Mutating a minibinder against SoxY

The target is the thiosulfate oxidation carrier protein SoxY, from unclassified Gammaproteobacteria: MQRRTFLGATLAAAECALLAGAGLLKPQRALAAWPAAAFNAETLDAALRALSGGAPISDSDAIVLQAPEQAADGRTVPVDVISKIPGTRSIALLSEKNPFPALSRFELTPAVSPSLSARIKMGGTGRVVALVEADGRYYSTSRRVEVAVGGC

The starting design is an 85-residue minibinder: DDRRRKIKIEVRVTDKNGNTYKFTLEEQIQDGDFDVDLQWELILPDGTVLDYKIKVRYPGDRPDYYIEVESDDIVDVEIEYEYDQ

The predicted pose of the binder on its target:
């Protein structure tokens, strides 16, 4: 296991690239907040239960999830999520047909608008799910994406 | 064999007015891709758009990565990350 911590980039109006080499920062396994049960789950339902801690998940159209109806390349599917739910503290993305459906979790402080754009890898035609946590409650929405070349 | 790659990134941003913002990403990528291509767009309350991309490659046991942030209003970015395989 390797962990790297790299501090310090100042950006002023332009592209800034931060390159870190191996060897000066010793990695550790301390992803203490890492939701291992969710990320190790092998079904969508198990991943969702682990992320919500077993709490009910309500469908919500206050989550705007945009994804293409058809993706030619499942290795890079553009997905946009906006949560209009007040008090949103996290957004997670899941892909139903991946061997491990939980893809990512994005956590934010209140001053950050709950909006993200990602490119995800889908294992095949199926649902992309956005799971939002706000004030201890869980909400979701999904889109079906047809993938011409599944997860290759 | 579990060939998943896991990354946790914490970003702290300071704008030109001295306001600070923090966000954290946790992500896993499955199987044989050399490139982990994480692209996130965040919209701060003042309308500032942060677009950052992390690319991690494993050509051996030495990963390479870079992070891009584009904004006229950002005066400091501190990035901390952890990853394991």
């Amino acid at each position: 296991m390797q962990r790297r911590t790299f501090l310090g980039a100042t950006l002023a109006a332009a592209e800034c690239a931060l390159l870190a080499g191996a060897g000066l920062l010793k990695p550790q396994r301390a992803l203490a907040a890492w939701p291992a049960a969710a990320f190790n789950a092998e079904t969508l339902d198990a991943a969702l239960r682990a992320l919500s801690g077993g709490a009910p998940i309500s469908d919500s159209d206050a989550i705007v999830l945009q994804a293409p109806e058809q993706a030619a390349d499942g290795r890079t599917v553009p997905v946009d999520v906006i949560s209009k739910i007040p008090g949103t503290r996290s957004i997670a993305l899941l892909s139903e047909k991946n061997p491990f459906p939980a893809l990512s979790r994005f956590e934010l402080t209140p001053a950050v608008s709950p909006s993200l754009s990602a490119r995800i890898k889908m294992g095949g035609t199926g649902r992309v799910v956005a799971l939002v946590e706000a004030d201890g409650r869980y909400y979701s929405t999904s889109r079906r994406v047809e993938v011409a070349v599944g997860g290759c | 064999d579990d060939r998943r790659r896991k990354i946790k990134i914490e970003v702290r941003v300071t704008d030109k007015n001295g306001n600070t913002y923090k966000f954290t990403l946790e992500e896993q990528i499955q199987d044989g891709d050399f490139d982990v291509d994480l692209q996130w767009e965040l919209i701060l309350p003042d309308g500032t758009v942060l677009d950052y991309k992390i690319k991690v490659r494993y050509p051996g046991d030495r990963p390479d990565y870079y992070i891009e942030v584009e904004s006229d209003d950002i005066v400091d970015v501190e990035i901390e990350y952890e990853y394991d395989q």

All structures and binding effects described here are computed predictions, which only experiments could confirm.

Problem: The starting design is the first template. What happens with aspartate in place of Glu26 and tyrosine in place of Gln39? Binder Glu26 rests on target Trp34 and Phe39, forms a salt bridge and a backbone hydrogen bond with Arg105, and lies near the like-charged Glu107. Binder Gln39 grazes target Ser117.

Solution: This design is a better predicted binder and becomes the template. Asp26 keeps the favorable contacts, adds target Pro35 and sits clear of Glu107, while Tyr39 only skims the target. Reduced charge repulsion may help, though the pose shifts and neither mutation is tested alone.

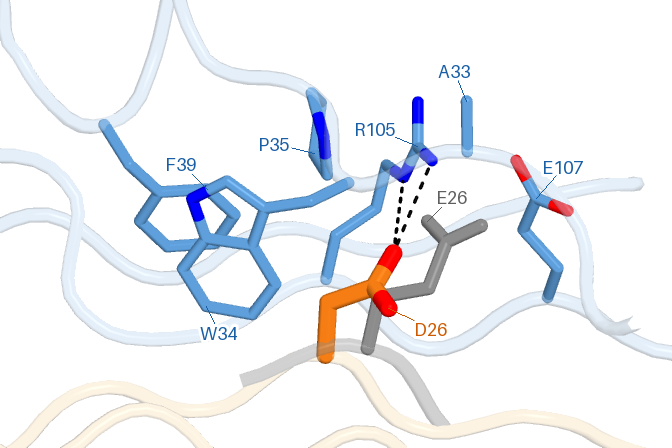
Aspartate (orange) in place of Glu26 (gray), with target Trp34, Pro35, Phe39, Arg105 and Glu107 in blue. The close-ups each come from a single predicted structure, whose polar contacts are dashed; the discussion ignores those that don't recur across predictions.

Problem: Binder Lys6, on the first strand, lies against target Trp34, and binder Thr24, on the second, pairs its backbone with target Glu107. How does a design fare with arginine in place of Lys6 and tyrosine in place of Thr24?

Solution: The pair is predicted to be deleterious, so the template stays. The binder docks differently, with Arg6 reaching target Phe39, Asn40 and Phe100. Tyr24 covers the target patch around Trp34 and takes over the backbone bond to Arg105. This suggests that the strand pairing has slipped by two residues, and either mutation could be responsible.

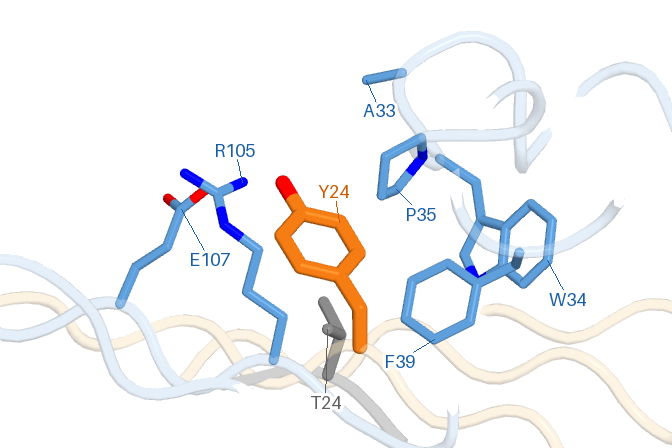
Tyrosine in place of Thr24, with the old binder laid onto the new pose, beside target Trp34, Phe39, Arg105 and Glu107.

Problem: What comes of aspartate in place of Pro63, in a binder loop, with leucine in place of Tyr65, on the fifth strand? Neither original residue keeps a steady contact with the target.

Solution: Together they are predicted to be beneficial, and both enter the template. The new residues also lack steady contacts, but in the shifted pose binder Asp33 forms a salt bridge with target Lys121, and binder Asp35 bonds to the backbone of target Arg119. The effect is probably indirect, perhaps through the binder's own shape.

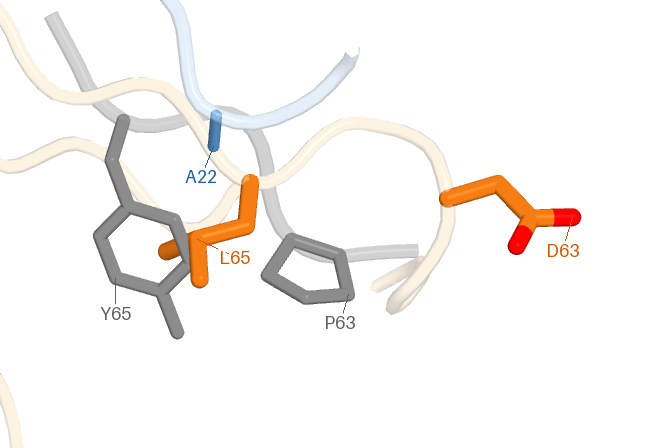
Leucine in place of Tyr65 and aspartate in place of Pro63, with the old binder laid onto the new pose and target Ala22 shown.

Problem: Val36, on the binder's third strand, nestles against target Phe106 and Ala118. What does methionine in place of Val36 do?

Solution: It is predicted to be neutral and is not kept. Met36 retains target Ala118 but leaves Phe106. Binder Asp35 loses its backbone pairing with target Arg119, while binder Gln30 gains a hydrogen bond to target Phe100, so the changes may cancel.

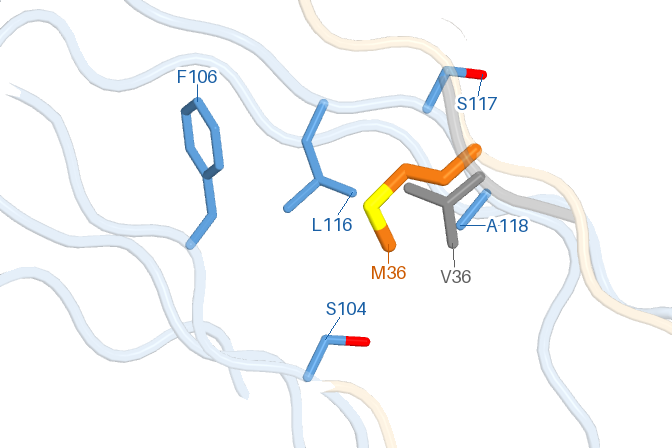
Methionine in place of Val36, near target Phe106, Leu116 and Ala118.

Problem: What about glutamate in place of Thr24, the binder residue whose backbone pairs with target Glu107?

Solution: The result is a poorer predicted binder, and the template stands. The backbone bond survives, but Glu24 brings a negative charge close to target Glu107, and binder Leu25 comes off target Phe106. Repulsion may contribute, though the earlier tyrosine design suggests that larger side chains could also fit poorly here.

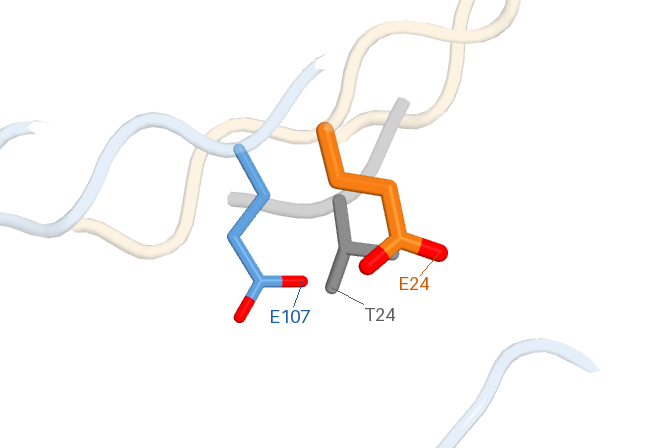
Glutamate in place of Thr24, beside target Glu107.

Problem: Glu82, on the binder's sixth strand, leans on target Leu31. What follows from proline in place of Glu82?

Solution: This is a far poorer predicted binder and is set aside. Pro82 has no lasting target contact, and binder Asp33 and Asp35 lose backbone bonds to target Lys121 and Arg119. Proline restricts the backbone and lacks an amide hydrogen, so it may distort the strand and thereby shift the pose.

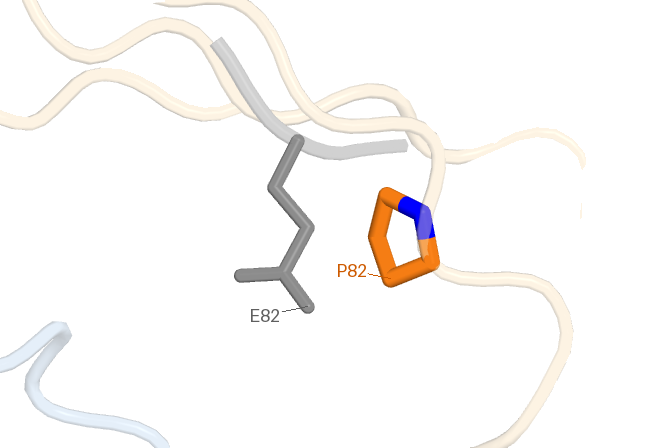
Proline in place of Glu82, with the old binder laid onto the new pose and no target residue near enough to draw.

Problem: On the binder's second strand, Glu27 touches and hydrogen bonds to target Ser104. How does isoleucine in place of Glu27 compare?

Solution: It makes a better predicted binder, which becomes the template. Ile27 settles against target Phe106, and binder Gln30 regains target Phe100, although binder Asp33 lets go of target Lys121. Isoleucine favors strands and is hydrophobic, so it probably suits this aromatic surface better than a charged side chain does.

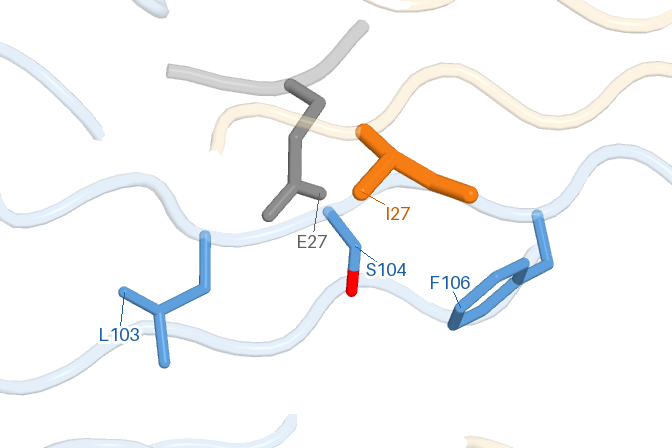
Isoleucine in place of Glu27, with target Leu103, Ser104 and Phe106.

Problem: Binder Asp64, on the fifth strand, just brushes target Leu19. What is the effect of lysine in place of Asp64?

Solution: The charge reversal is predicted to be neutral, leaving the template unchanged. Lys64 finds no steady partner, and the binder sheds contacts with target Thr5, Glu15 and Ala17. Charge at this peripheral position seems to matter little.

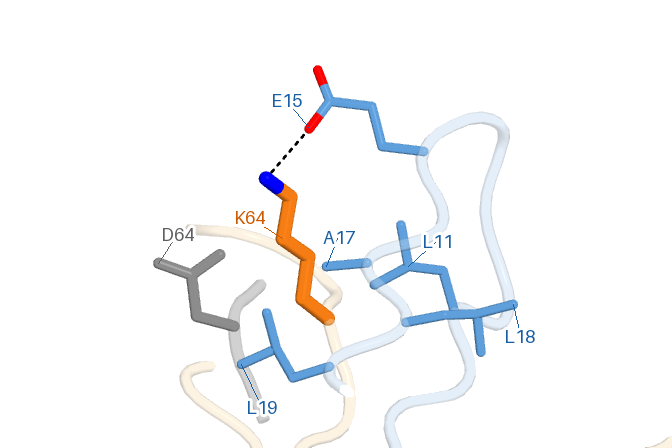
Lysine in place of Asp64, with target Glu15, Ala17 and Leu19.

Problem: Further along that strand, binder Ile67 lightly touches target Cys16 and Leu18. What happens with methionine in place of Ile67?

Solution: The mutation is predicted to be strongly deleterious and is dropped. Met67 only grazes target Leu7. As the pose shifts, binder Tyr21 and Phe23 gain contacts, but binder Asp31 comes off target Lys121 and binder Asp35 loses hydrogen bonds to target Arg119. The local contacts do not explain so large an effect; isoleucine may support the binder's fold.

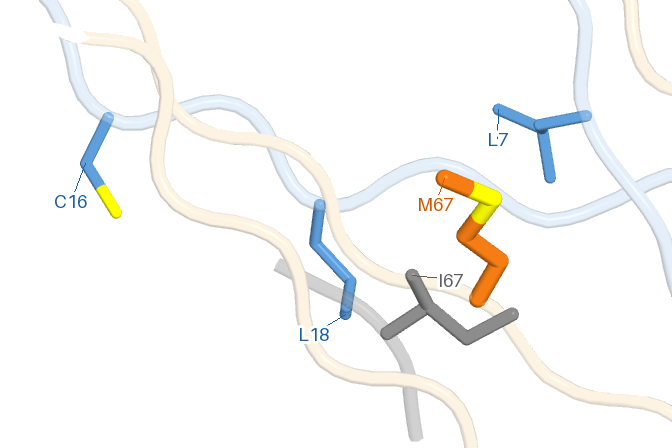
Methionine in place of Ile67, near target Leu7, Cys16 and Leu18.

Problem: Binder Asp26 sits on target Trp34, Pro35 and Phe39 and forms a salt bridge with Arg105. Binder Gln30, in a loop, touches target Phe100 and bonds to its backbone. What results from tyrosine in place of Asp26 and tyrosine in place of Gln30?

Solution: The design is a poorer predicted binder, and neither mutation is kept. Tyr26 covers the same patch and reaches target Glu107, without the salt bridge. Tyr30 lies on target Pro99 and Phe100, without the hydrogen bond. Either lost polar contact could matter, and this design cannot separate them.

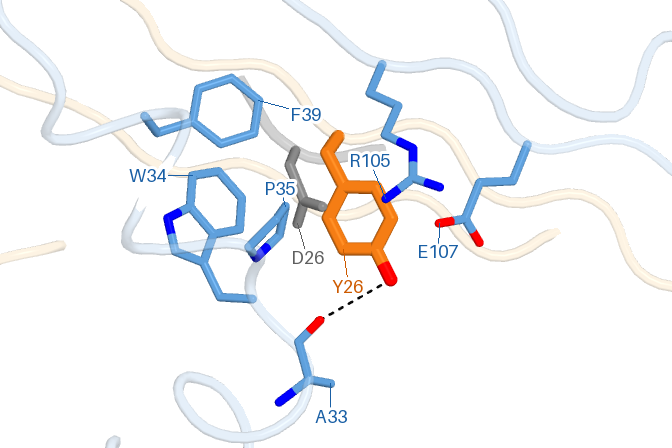
Tyrosine in place of Asp26, among target Trp34, Pro35, Phe39, Arg105 and Glu107.

Problem: Lys22, on the binder's second strand, makes glancing contact with target Glu107, Leu108 and Thr109. How does alanine in place of Lys22 fare?

Solution: It gives a much poorer predicted binder, so the template holds. Ala22 forms backbone hydrogen bonds with target Thr109, but binder Val36 leaves target Phe106 and Leu116, and binder Asp35 loses a bond to target Arg119. Drawing closer at this end of the interface may pull more valuable contacts apart.

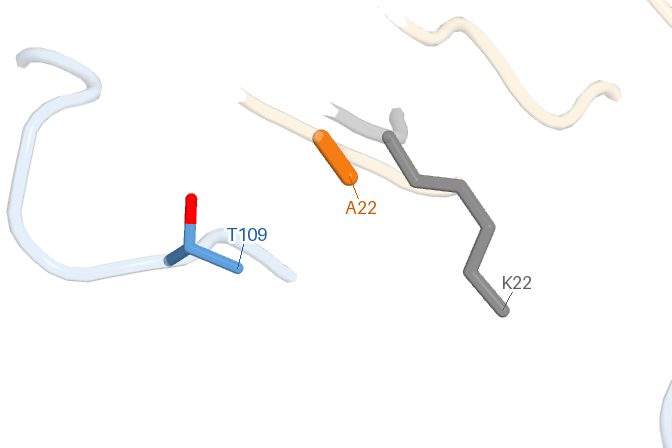
Alanine in place of Lys22, beside target Thr109.

Problem: What does tyrosine in place of Asp26 do alone? In the template, this binder aspartate contacts target Trp34, Pro35 and Phe39 and pairs with Arg105 through both charge and backbone.

Solution: By itself it is predicted to be neutral, and Asp26 stays. Tyr26 keeps the backbone bond and spreads onto target Arg105 and Glu107, which may offset the missing salt bridge. The earlier double tyrosine design therefore probably suffers from the change at Gln30, alone or in combination.

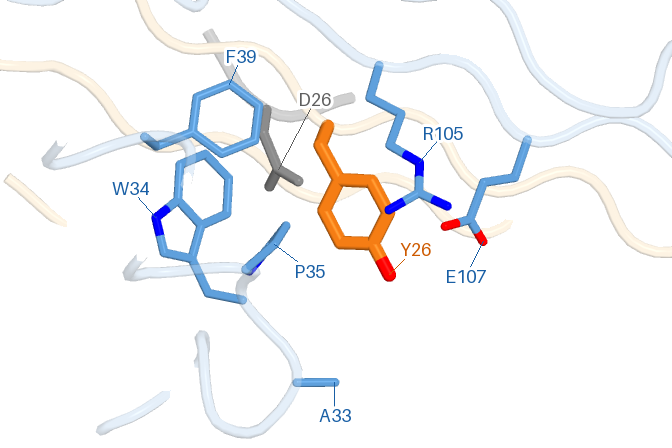
Tyrosine in place of Asp26, with target Trp34, Pro35, Phe39, Arg105 and Glu107.

Problem: Leu38, on the binder's third strand, presses against target Phe106 and Leu108. What comes of alanine in place of Leu38?

Solution: Shortening the side chain is predicted to be deleterious, and leucine is retained. Ala38 reaches neither partner and only skims target Ser115 and Leu116. Lost hydrophobic packing is the likely cause.

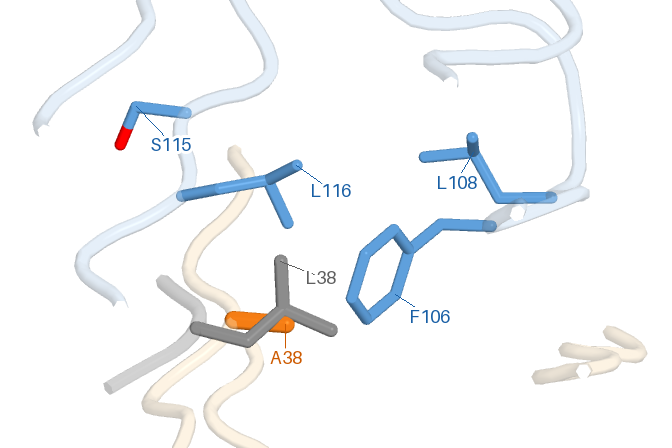
Alanine in place of Leu38, near target Phe106, Leu108, Ser115 and Leu116.

Problem: What if alanine in place of Leu38 comes with glutamate in place of Asp84? Binder Leu38 contacts target Phe106 and Leu108, while binder Asp84, on the sixth strand, scarcely reaches target Met1.

Solution: This too is a poorer predicted binder than the template and is discarded. Glu84 now meets target Trp34, but Ala38 again makes only faint contact. The added contact apparently cannot replace the leucine's packing.

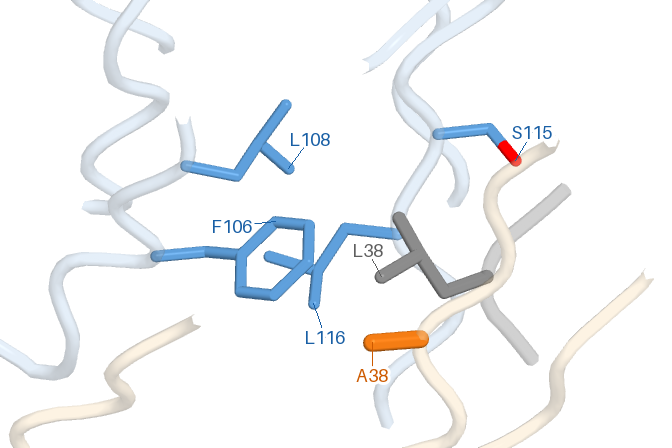
Alanine in place of Leu38, with target Phe106, Leu108, Ser115 and Leu116.

Problem: Ser71, in a binder loop, brushes target Ala12. What is the effect of isoleucine in place of Ser71?

Solution: The mutation is predicted to be deleterious and is left out. Ile71 has no steady target contact, and the shifted pose breaks the salt bridge between binder Asp31 and target Lys121. Nearby contacts offer little explanation, though a bulky, branched residue may strain the loop.

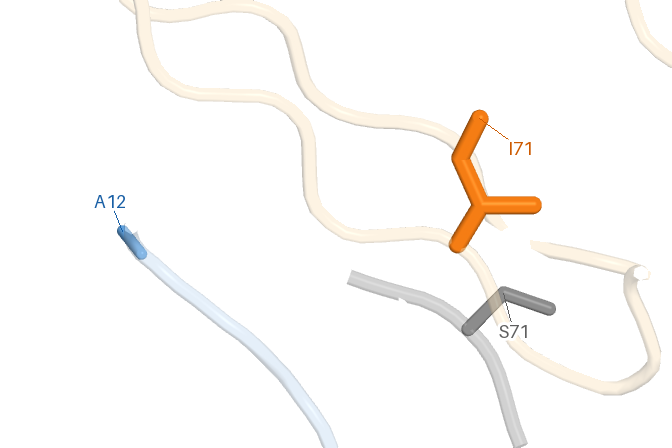
Isoleucine in place of Ser71, with target Ala12.

Problem: Binder Arg4, in a loop, hydrogen bonds to target Asn40 and the Phe39 backbone and rests on Phe100. Binder Lys6 touches target Trp34. How does a design fare with valine in place of Arg4 and arginine in place of Lys6?

Solution: The pair is predicted to be neutral and is not adopted. Val4 hardly reaches target Phe100, while Arg6 keeps target Trp34 and picks up the bond to Asn40. One arginine may partly stand in for the other.

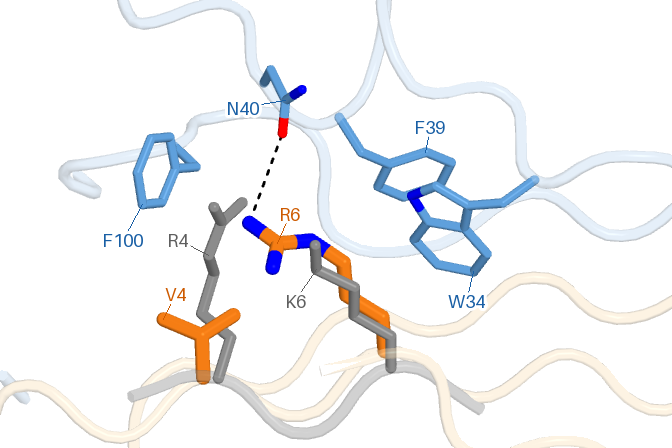
Valine in place of Arg4 and arginine in place of Lys6, with target Trp34, Phe39, Asn40 and Phe100.

The best design overall is the last template, carrying Asp26, Ile27, Tyr39, Asp63 and Leu65. It is a far better predicted binder than the starting design, and its interface is modelled with confidence.

Its sequence is: DDRRRKIKIEVRVTDKNGNTYKFTLDIQIQDGDFDVDLYWELILPDGTVLDYKIKVRYPGDRDDLYIEVESDDIVDVEIEYEYDQ

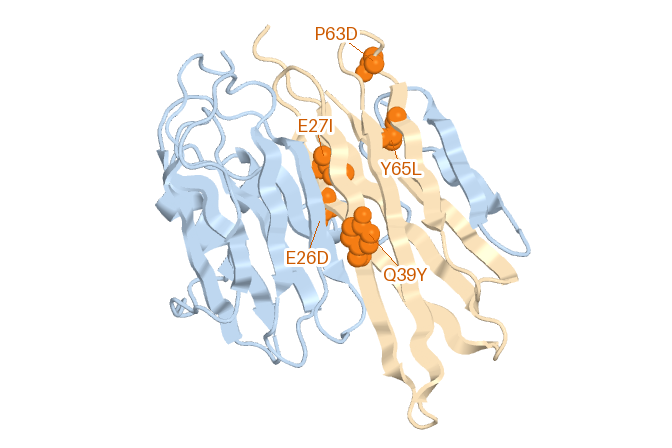
The whole final complex, with the target pale blue, the binder pale orange and the side chains that differ from the start as orange spheres.

The predictions favor a binder that pairs its strands with those of SoxY: the second with target Leu103 to Glu107, the third with target Val112 to Arg119, and the sixth with target Arg4 to Gly8. They favor hydrophobic side chains over target Phe106 and Leu108, supplied by binder Phe23, Leu25, Ile27, Val36, Leu38 and Trp40. Single mutations support Ile27 and Leu38 most directly.

Around this core, the predictions favor a hydrogen-bonding glutamine at binder position 30 and accept aspartate or tyrosine at 26. Binder Asp31 and Asp35 hold target Lys121 and Arg119, contacts that loosen in many poorer predicted binders, and an arginine at binder position 4 or 6 can reach target Asn40.

The predictions argue against added negative charge beside target Glu107, alanine at binder position 38 and proline at 82. They also favor keeping binder Lys22, Thr24, Ile67 and Ser71, whose side chains make little target contact but whose replacement shifts the modelled pose and lowers predicted binding.